A lysine on a strand of the target, dynein light chain roadblock from Euthyneura, lay at the centre of the site, with hydrophobic residues close by. The binder was a 123-residue nanobody, numbered here sequentially along its chain rather than by an antibody scheme. All structures were predicted, and every binding outcome was computed from them rather than measured.

Target sequence: MSQQQVEEIMKRINSHKGVKALIIINKDGLLLKTNMEMNATTEQLIKNIHELSLAARRLIRDVDPHDDLMFLRTLSDKDEILISPDVNFTVIVIQEHSGDVSKVASDASWTS

Starting nanobody: QVQLVESGGGLVQAGGSLRLSCAASESSSSLKTMGWFRQAPGPEREFVATIVLSDGTTYYRNSVKGRFTISRDNAKNTVYLQMNNMKPEDTAVYYCAADDWYVIYSPELFKYWGQGTQVTVSS

Predicted starting complex, target first:
């Protein structure tokens, strides 16, 4: 059953323009599946993303122990990293972002 | 479109050895990982060993480390599982699996599967 679920998720993700990479890890941060080249840089990236997701999850649960992290999005000048945790595994997508993302963040600045 | 054919299964006495082979059909230049899983009576396929085809990196279930060795012959599109010091607990149907991506442990994430070969270890 989860093989079909994984394939459906991959199909939806791969239909989006600009997707560079897909990574699936388990709840302990163990790599399960990826299309990235496996080298020391990729291994360190996966480790860092896992640590980030744990910290974000802890933040949400510290505010309310009955809540849970649904989704985490980080943006850099080049890319965005989308992190979608689940009970047994976490799906991570690296993609190009639209130029407008930086403008939207700037427009929502402290002036409100 | 990738077909996997296992061979080498059979009956062996406890403490004995068997070697399994899995040949991938046609050009399998897109395959990145191949491995072995097993299923004893019960619903789930159990990870045994996986090899990354580009560099030969191997992964093993802890209970088979030191007894089983996965290896490859990329010229023949074939992987092998050498099983030494076999135990009755190793009795299972052994399946070859492969994928176009890096997949190591989870049977549900592998795209291609063989039909399986029975391995029986008598006490």
């Amino acid at each position: 059953m989860s093989q079909q679920q994984v394939e459906e998720i991959m199909k939806r993700i791969n239909s989006h323009k600009g997707v560079k990479a897909l990574i699936i890890i388990n709840k302990d941060g163990l790599l399960l599946k990826t299309n990235m080249e496996m080298n020391a840089t990729t291994e360190q990236l996966i480790k860092n993303i896992h640590e980030l997701s744990l910290a974000a999850r802890r933040l949400i649960r510290d505010v309310d122990p009955h809540d849970d992290l649904m989704f985490l999005r980080t943006l850099s000048d080049k890319d965005e990293i989308l992190i979608s945790p689940d009970v047994n595994f976490t799906v991570i997508v690296i993609q190009e972002h639209s130029g407008d993302v930086s403008k939207v963040a700037s427009d929502a600045s402290w002036t409100s | 479109q990738v077909q996997l054919v296992e061979s080498g299964g059979g009956l062996v006495q406890a403490g004995g050895s068997l070697r399994l082979s899995c040949a991938a059909s046609e050009s399998s230049s897109s395959l990145k990982t191949m491995g072995w899983f097993r299923q004893a009576p019960g619903p789930e396929r159990e990870f045994v060993a996986t090899i990354v085809l580009s560099d030969g990196t191997t992964y093993y279930r802890n209970s088979v480390k030191g007894r089983f060795t996965i290896s490859r012959d990329n010229a023949k599109n074939t992987v092998y599982l050498q099983m030494n010091n076999m135990k009755p607990e190793d009795t299972a149907v052994y399946y070859c699996a492969a994928d176009d991506w890096y997949v190591i442990y989870s049977p549900e994430l592998f795209k291609y599967w063989g039909q399986g070969t029975q391995v029986t270890v008598s006490s």

The nanobody initially engaged the target through CDR3. Its D99 formed a salt bridge with that lysine, target K33, against which W101, V103 and L109 also rested. Each round compared one mutation with the reference, the best design up to that point.

## Round 1: E108Q

Introducing E108Q in CDR3 produced no appreciable shift in predicted binding. The glutamate had rested against target Q3, whereas the glutamine only grazed Q3, V6 and F89, and binder W101 gained contact with target N14. The negative charge appeared dispensable, and the starting design remained the reference.

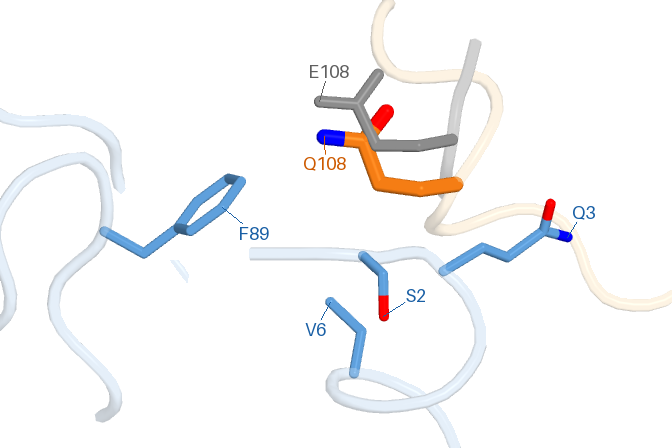
E108Q near target Q3, V6 and F89, with the old side chain in gray, the new one in orange and target residues in blue. Here and below, any dashes link polar atoms that lie close in one sampled model; the text follows the consensus of the predictions, so the two can differ.

## Round 2: V103Q

The CDR3 mutation V103Q was predicted to be strongly destabilizing for binding. The valine had lain against target K33, but the variant could not be placed reliably on the target. A longer, polar side chain may have fitted poorly here, although there were no dependable contacts to confirm this. The mutation was dropped.

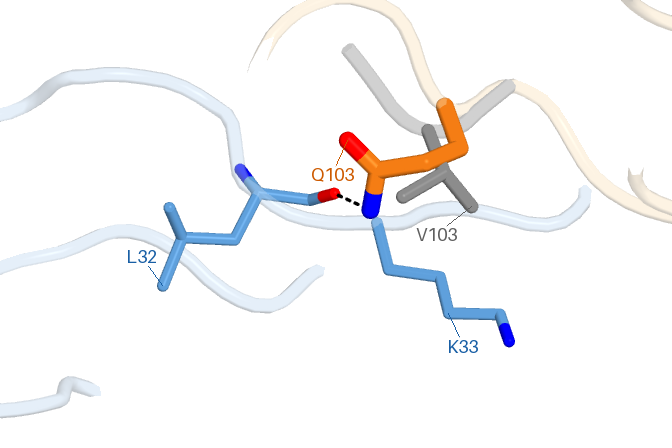
V103Q beside target L32 and K33.

## Round 3: Y105R

Grafting Y105R onto the reference loosened its modelled grip. The CDR3 tyrosine had covered target L30, while the arginine found no consistent partner, probably because a flexible, charged group suited a leucine surface poorly. New hydrogen bonds from binder Y102 to target E37, and between the backbones of binder I104 and target L32, did not compensate. Tyrosine was kept.

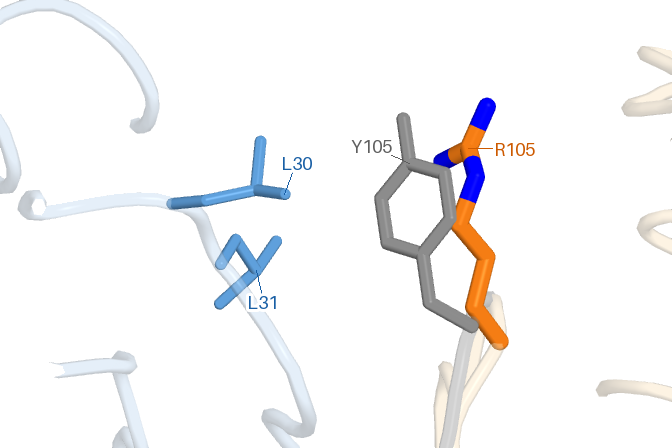
Y105R near target L30 and L31.

## Round 4: Y105I

The computed binding call for Y105I was a loss. Isoleucine only brushed target L30, although binder E108 picked up contact with target M1. With arginine also unfavorable, hydrophobicity alone seemed insufficient, and the reach and flat face of the ring probably mattered. The reference was unchanged.

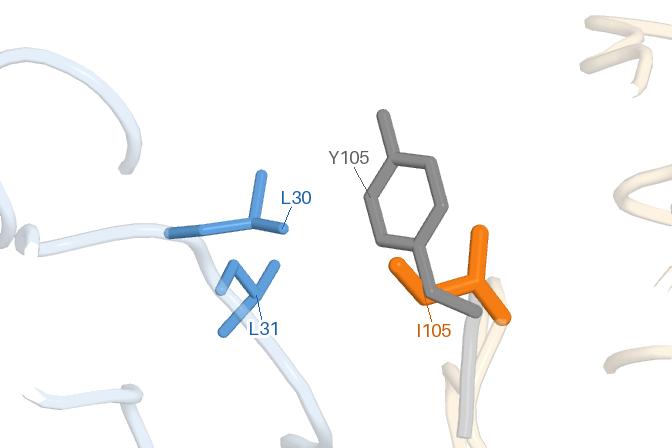
Y105I near target L30 and L31.

## Round 5: D99F

Predicted binding decreased sharply with D99F. This CDR3 mutation removed the carboxylate that paired with target K33, and no trustworthy binding arrangement emerged. Loss of the salt bridge was a likely cause, though its effect could not be separated from that of adding a bulky ring. Aspartate was retained.

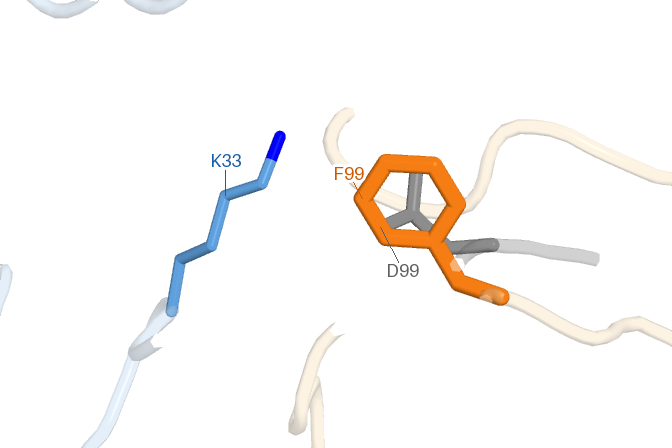
D99F beside target K33.

## Round 6: S106F

Introducing S106F in CDR3 brought an improvement in predicted binding. Serine had scarcely reached target L32, whereas phenylalanine lay across both L30 and L32, plausibly shielding these leucines from water. Binder L109 lost its packing against target K33.

CDR2 also made new contacts: S54 hydrogen-bonded to target E37, Y59 hydrogen-bonded to target E43, and D55 came close to the like charge of E37. This variant became the reference.

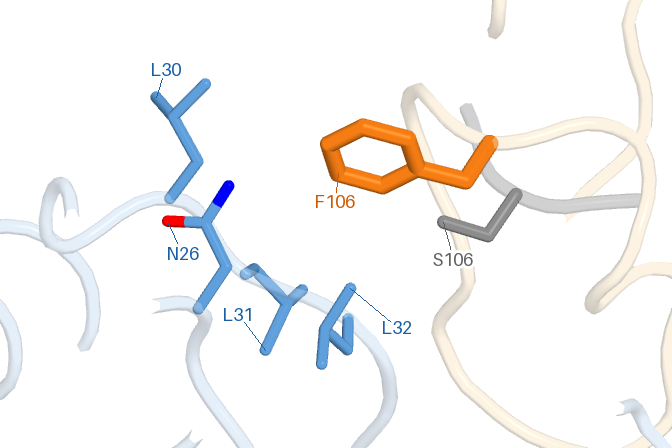
S106F among target N26, L30, L31 and L32.

## Round 7: T57M

The CDR2 mutation T57M was neutral for modelled binding. Threonine had made only glancing contact with target M38 and E43, and the longer methionine settled against N39, A40 and E43. Extra nonpolar contact apparently offered little on this largely polar patch, and the mutation was not carried forward.

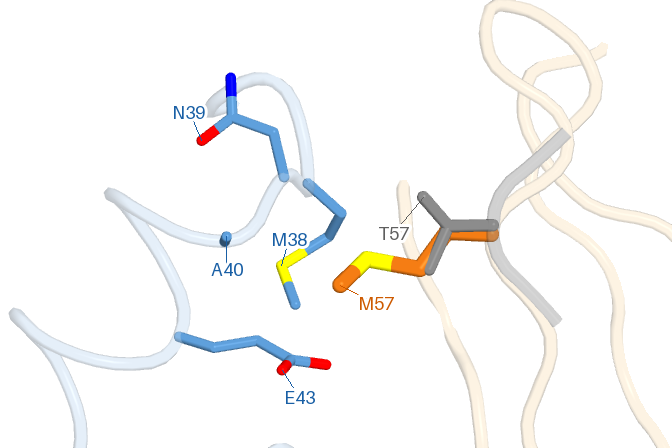
T57M near target M38, N39, A40 and E43.

## Round 8: Y59R

Placing Y59R in CDR2 of the reference weakened its predicted hold. Tyrosine had both leaned on target E43 and hydrogen-bonded to it, but arginine made no lasting target contact despite its complementary charge. Binder S54 and D55 also lost their interactions with target E37, and binder Y102 left target N35. Gains at binder I104, E108 and L109 did not offset this. The ring may have helped seat CDR2, and it was kept.

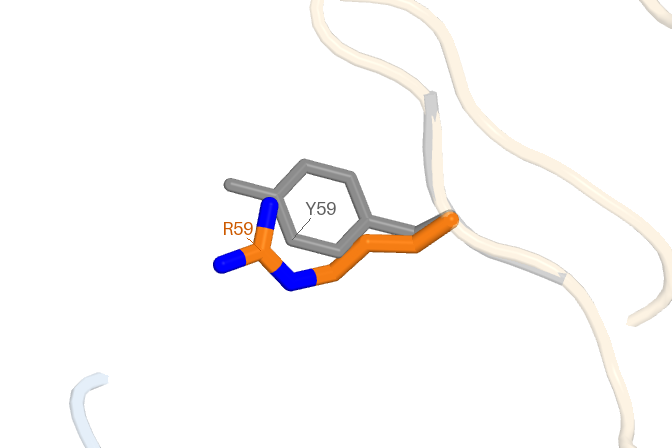
Y59R with the old binder laid onto the new pose, where no target residue was close enough to be drawn.

## Round 9: T57R

For T57R, the computed result was a gain in binding. Where threonine had hardly met the target, arginine extended along N39, A40 and E43 and formed a salt bridge with E43. Methionine had reached the same residues without benefit, which pointed to the charge pair as the source of the gain. T57R joined S106F in the reference.

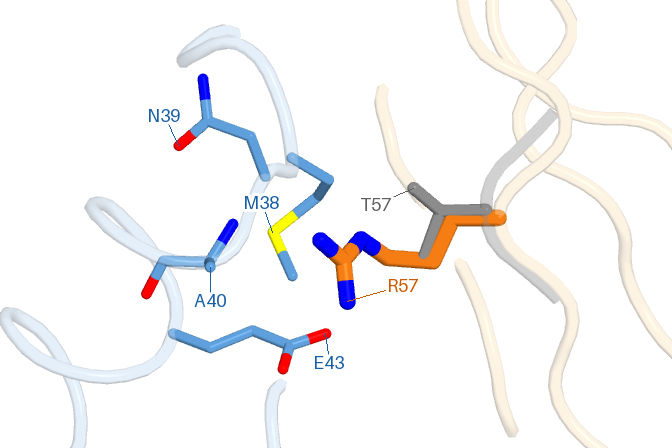
T57R near target M38, N39, A40 and E43.

## Round 10: K111D

Predicted binding showed essentially no change with K111D. The CDR3 lysine had only skimmed target Q3 and E7. Aspartate hydrogen-bonded to Q3 but brought a negative charge close to E7, and these effects may have cancelled. The reference kept its lysine.

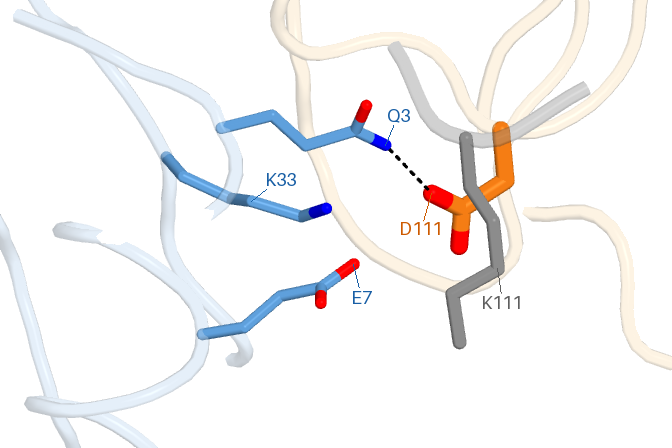
K111D with target Q3, E7 and K33.

## Round 11: V103Q

Introducing V103Q again, now alongside S106F and T57R, caused a steep decline in predicted binding. This time the glutamine was seen resting against target K33, as valine had, so the contacts did not explain the loss. Its recurrence in a second background suggested a problem with the side chain itself, and valine stayed.

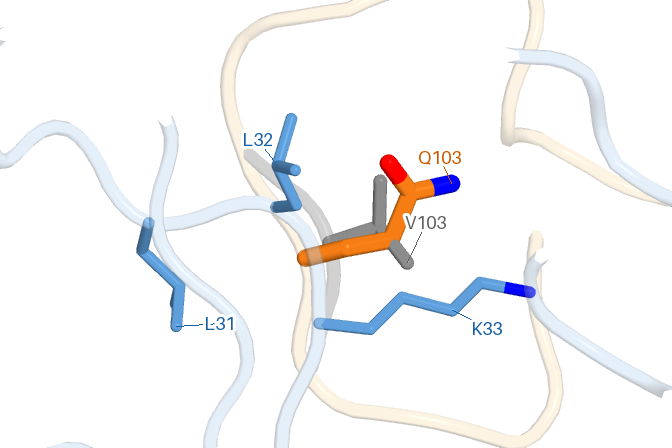
V103Q beside target L31, L32 and K33.

## Round 12: D55N

D55N in CDR2 was computed to stabilize binding. Aspartate had sat near the like-charged target E37, whereas asparagine hydrogen-bonded to E37 and to the backbone of M38. An amide of similar size probably helped by replacing repulsion with hydrogen-bond donation. Although binder Y102 lost its own hydrogen bond to E37, the variant became the reference.

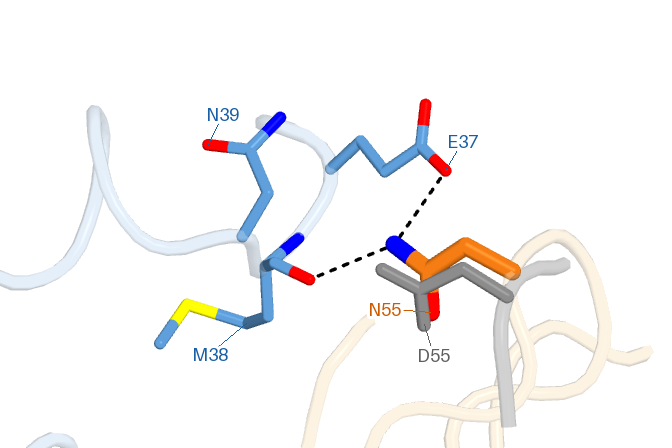
D55N near target E37, M38 and N39.

## Round 13: L109W

Grafting L109W onto the reference improved its modelled grip. The CDR3 leucine had contacted target V6 and L32 and made a backbone hydrogen bond to K33. Tryptophan preserved these interactions and also lay against Q3, E7, K33 and F89, apparently filling more of the space between helix and strands. Binder W101 gained contact with target N14 and L22, and binder E108 formed a backbone hydrogen bond to target Q3. The mutation was carried forward.

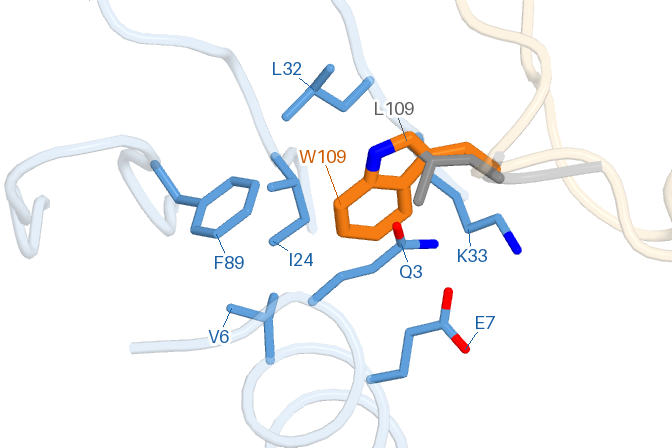
L109W among target Q3, V6, E7, L32, K33 and F89.

## Round 14: Y102F

The predicted binding call for Y102F in CDR3 was no change. Both rings lay along target T34 through M38, and the backbone-to-backbone hydrogen bond with T34 persisted. The ring and main chain therefore seemed to do the work, with little need for the hydroxyl. The reference retained tyrosine.

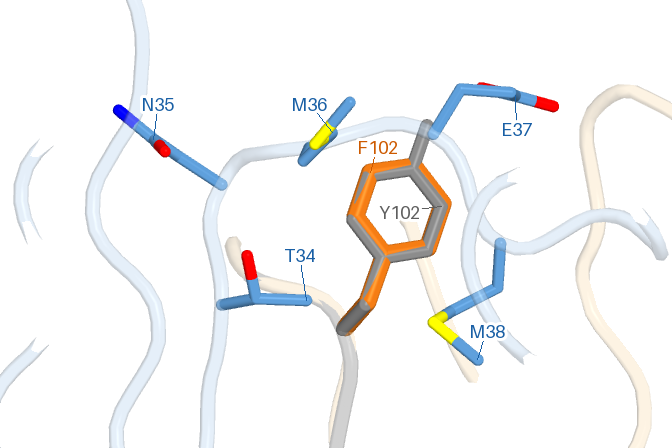
Y102F along target T34, N35, M36, E37 and M38.

## Round 15: F106L

Computed binding stayed about level with F106L. Leucine covered target L30 and L32 as phenylalanine had, and binder Y105 regained contact with L30. The position appeared to need hydrophobic bulk rather than an aromatic ring specifically. Phenylalanine remained in place.

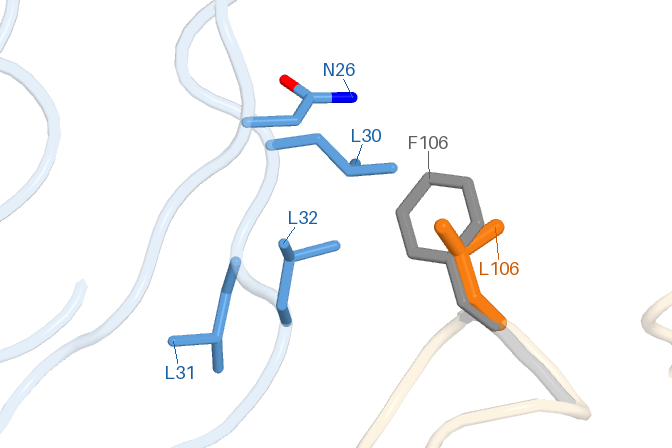
F106L among target N26, L30, L31 and L32.

## Round 16: Y59W

Introducing Y59W yielded no real shift in predicted binding. Tryptophan gave up the hydrogen bond to target E43 but rested against both E43 and M38, while binder Y102 recovered its hydrogen bond to target E37. Set against the loss with arginine, this suggested that aromatic packing mattered more than the particular polar bond. The mutation was not adopted.

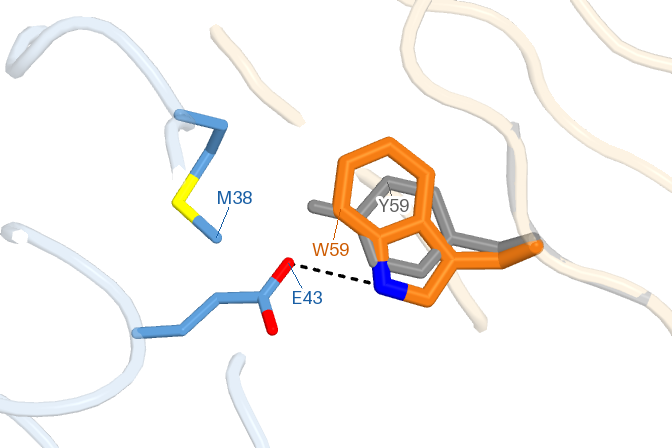
Y59W beside target M38 and E43.

## Round 17: V103T

V103T was predicted to be neutral for binding. Threonine exchanged the valine's contact with target K33 for a hydrogen bond to the backbone of L32. Because threonine is polar but shaped like valine, the glutamine losses more likely reflected length or shape than polarity alone. The reference was unchanged.

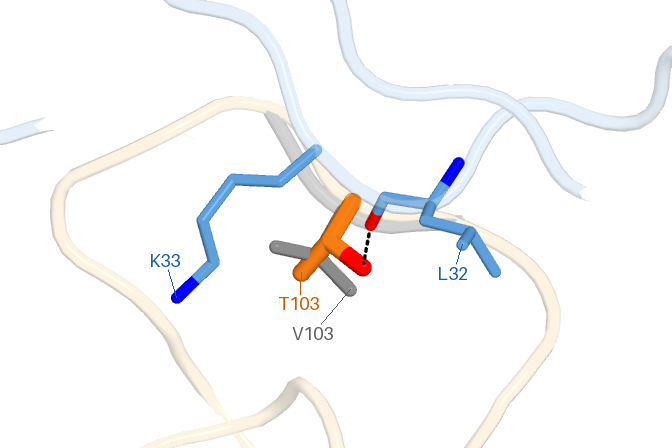
V103T beside target L32 and K33.

## Round 18: V103W

Adding V103W to the reference greatly loosened its modelled grip. Tryptophan touched target L31 and L32 as well as K33, so the loss was not evident from the contacts. Together with the glutamine and threonine results, it suggested that only a small, β-branched side chain sat comfortably against this strand. The mutation was discarded.

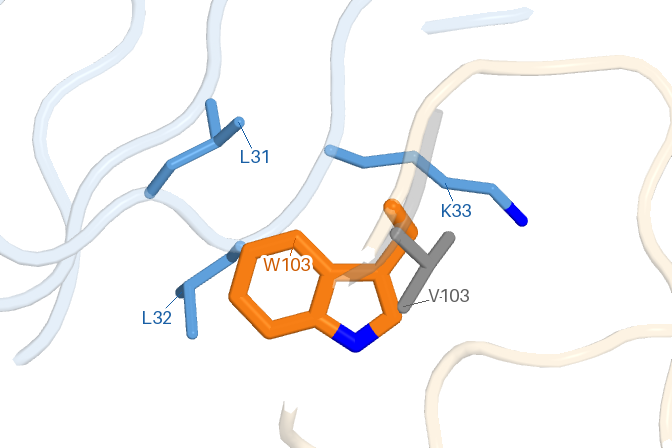
V103W beside target L31, L32 and K33.

## Final design and preferences of the target

The best design was the reference established in round 13, carrying D55N, T57R, F106 in place of serine (S106F) and L109W. Its predicted binding was far better than that of the starting nanobody, and its interface was modelled with confidence.

Final nanobody: QVQLVESGGGLVQAGGSLRLSCAASESSSSLKTMGWFRQAPGPEREFVATIVLSNGRTYYRNSVKGRFTISRDNAKNTVYLQMNNMKPEDTAVYYCAADDWYVIYFPEWFKYWGQGTQVTVSS

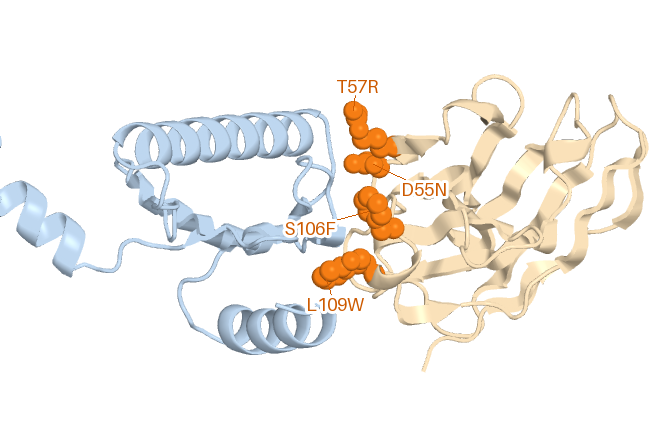
The final complex, with the target in pale blue, the binder in pale orange and the side chains that differed from the start as orange spheres.

The predictions favored a CDR3 built around target K33, with an acidic partner at binder position 99 and a compact valine or threonine at 103. Binder W101, never varied, covered target M10, N14, L22 and K33 through N35, while either tyrosine or phenylalanine at 102 served along T34 through M38. Hydrophobic bulk was favored at 106, over target L30 and L32, and tryptophan at 109, between the first helix and the strands. Tyrosine was preferred at 105, although it was not a steady contact in the final complex.

In CDR2, the predictions favored side chains that complemented the target's glutamates: S54 and a neutral N55 hydrogen-bonding to E37, and R57 and an aromatic residue at 59 against E43. They disfavored a negative charge beside E37, arginine in place of the rings at 59 or 105, isoleucine at 105, phenylalanine in place of D99, and long or bulky side chains at 103.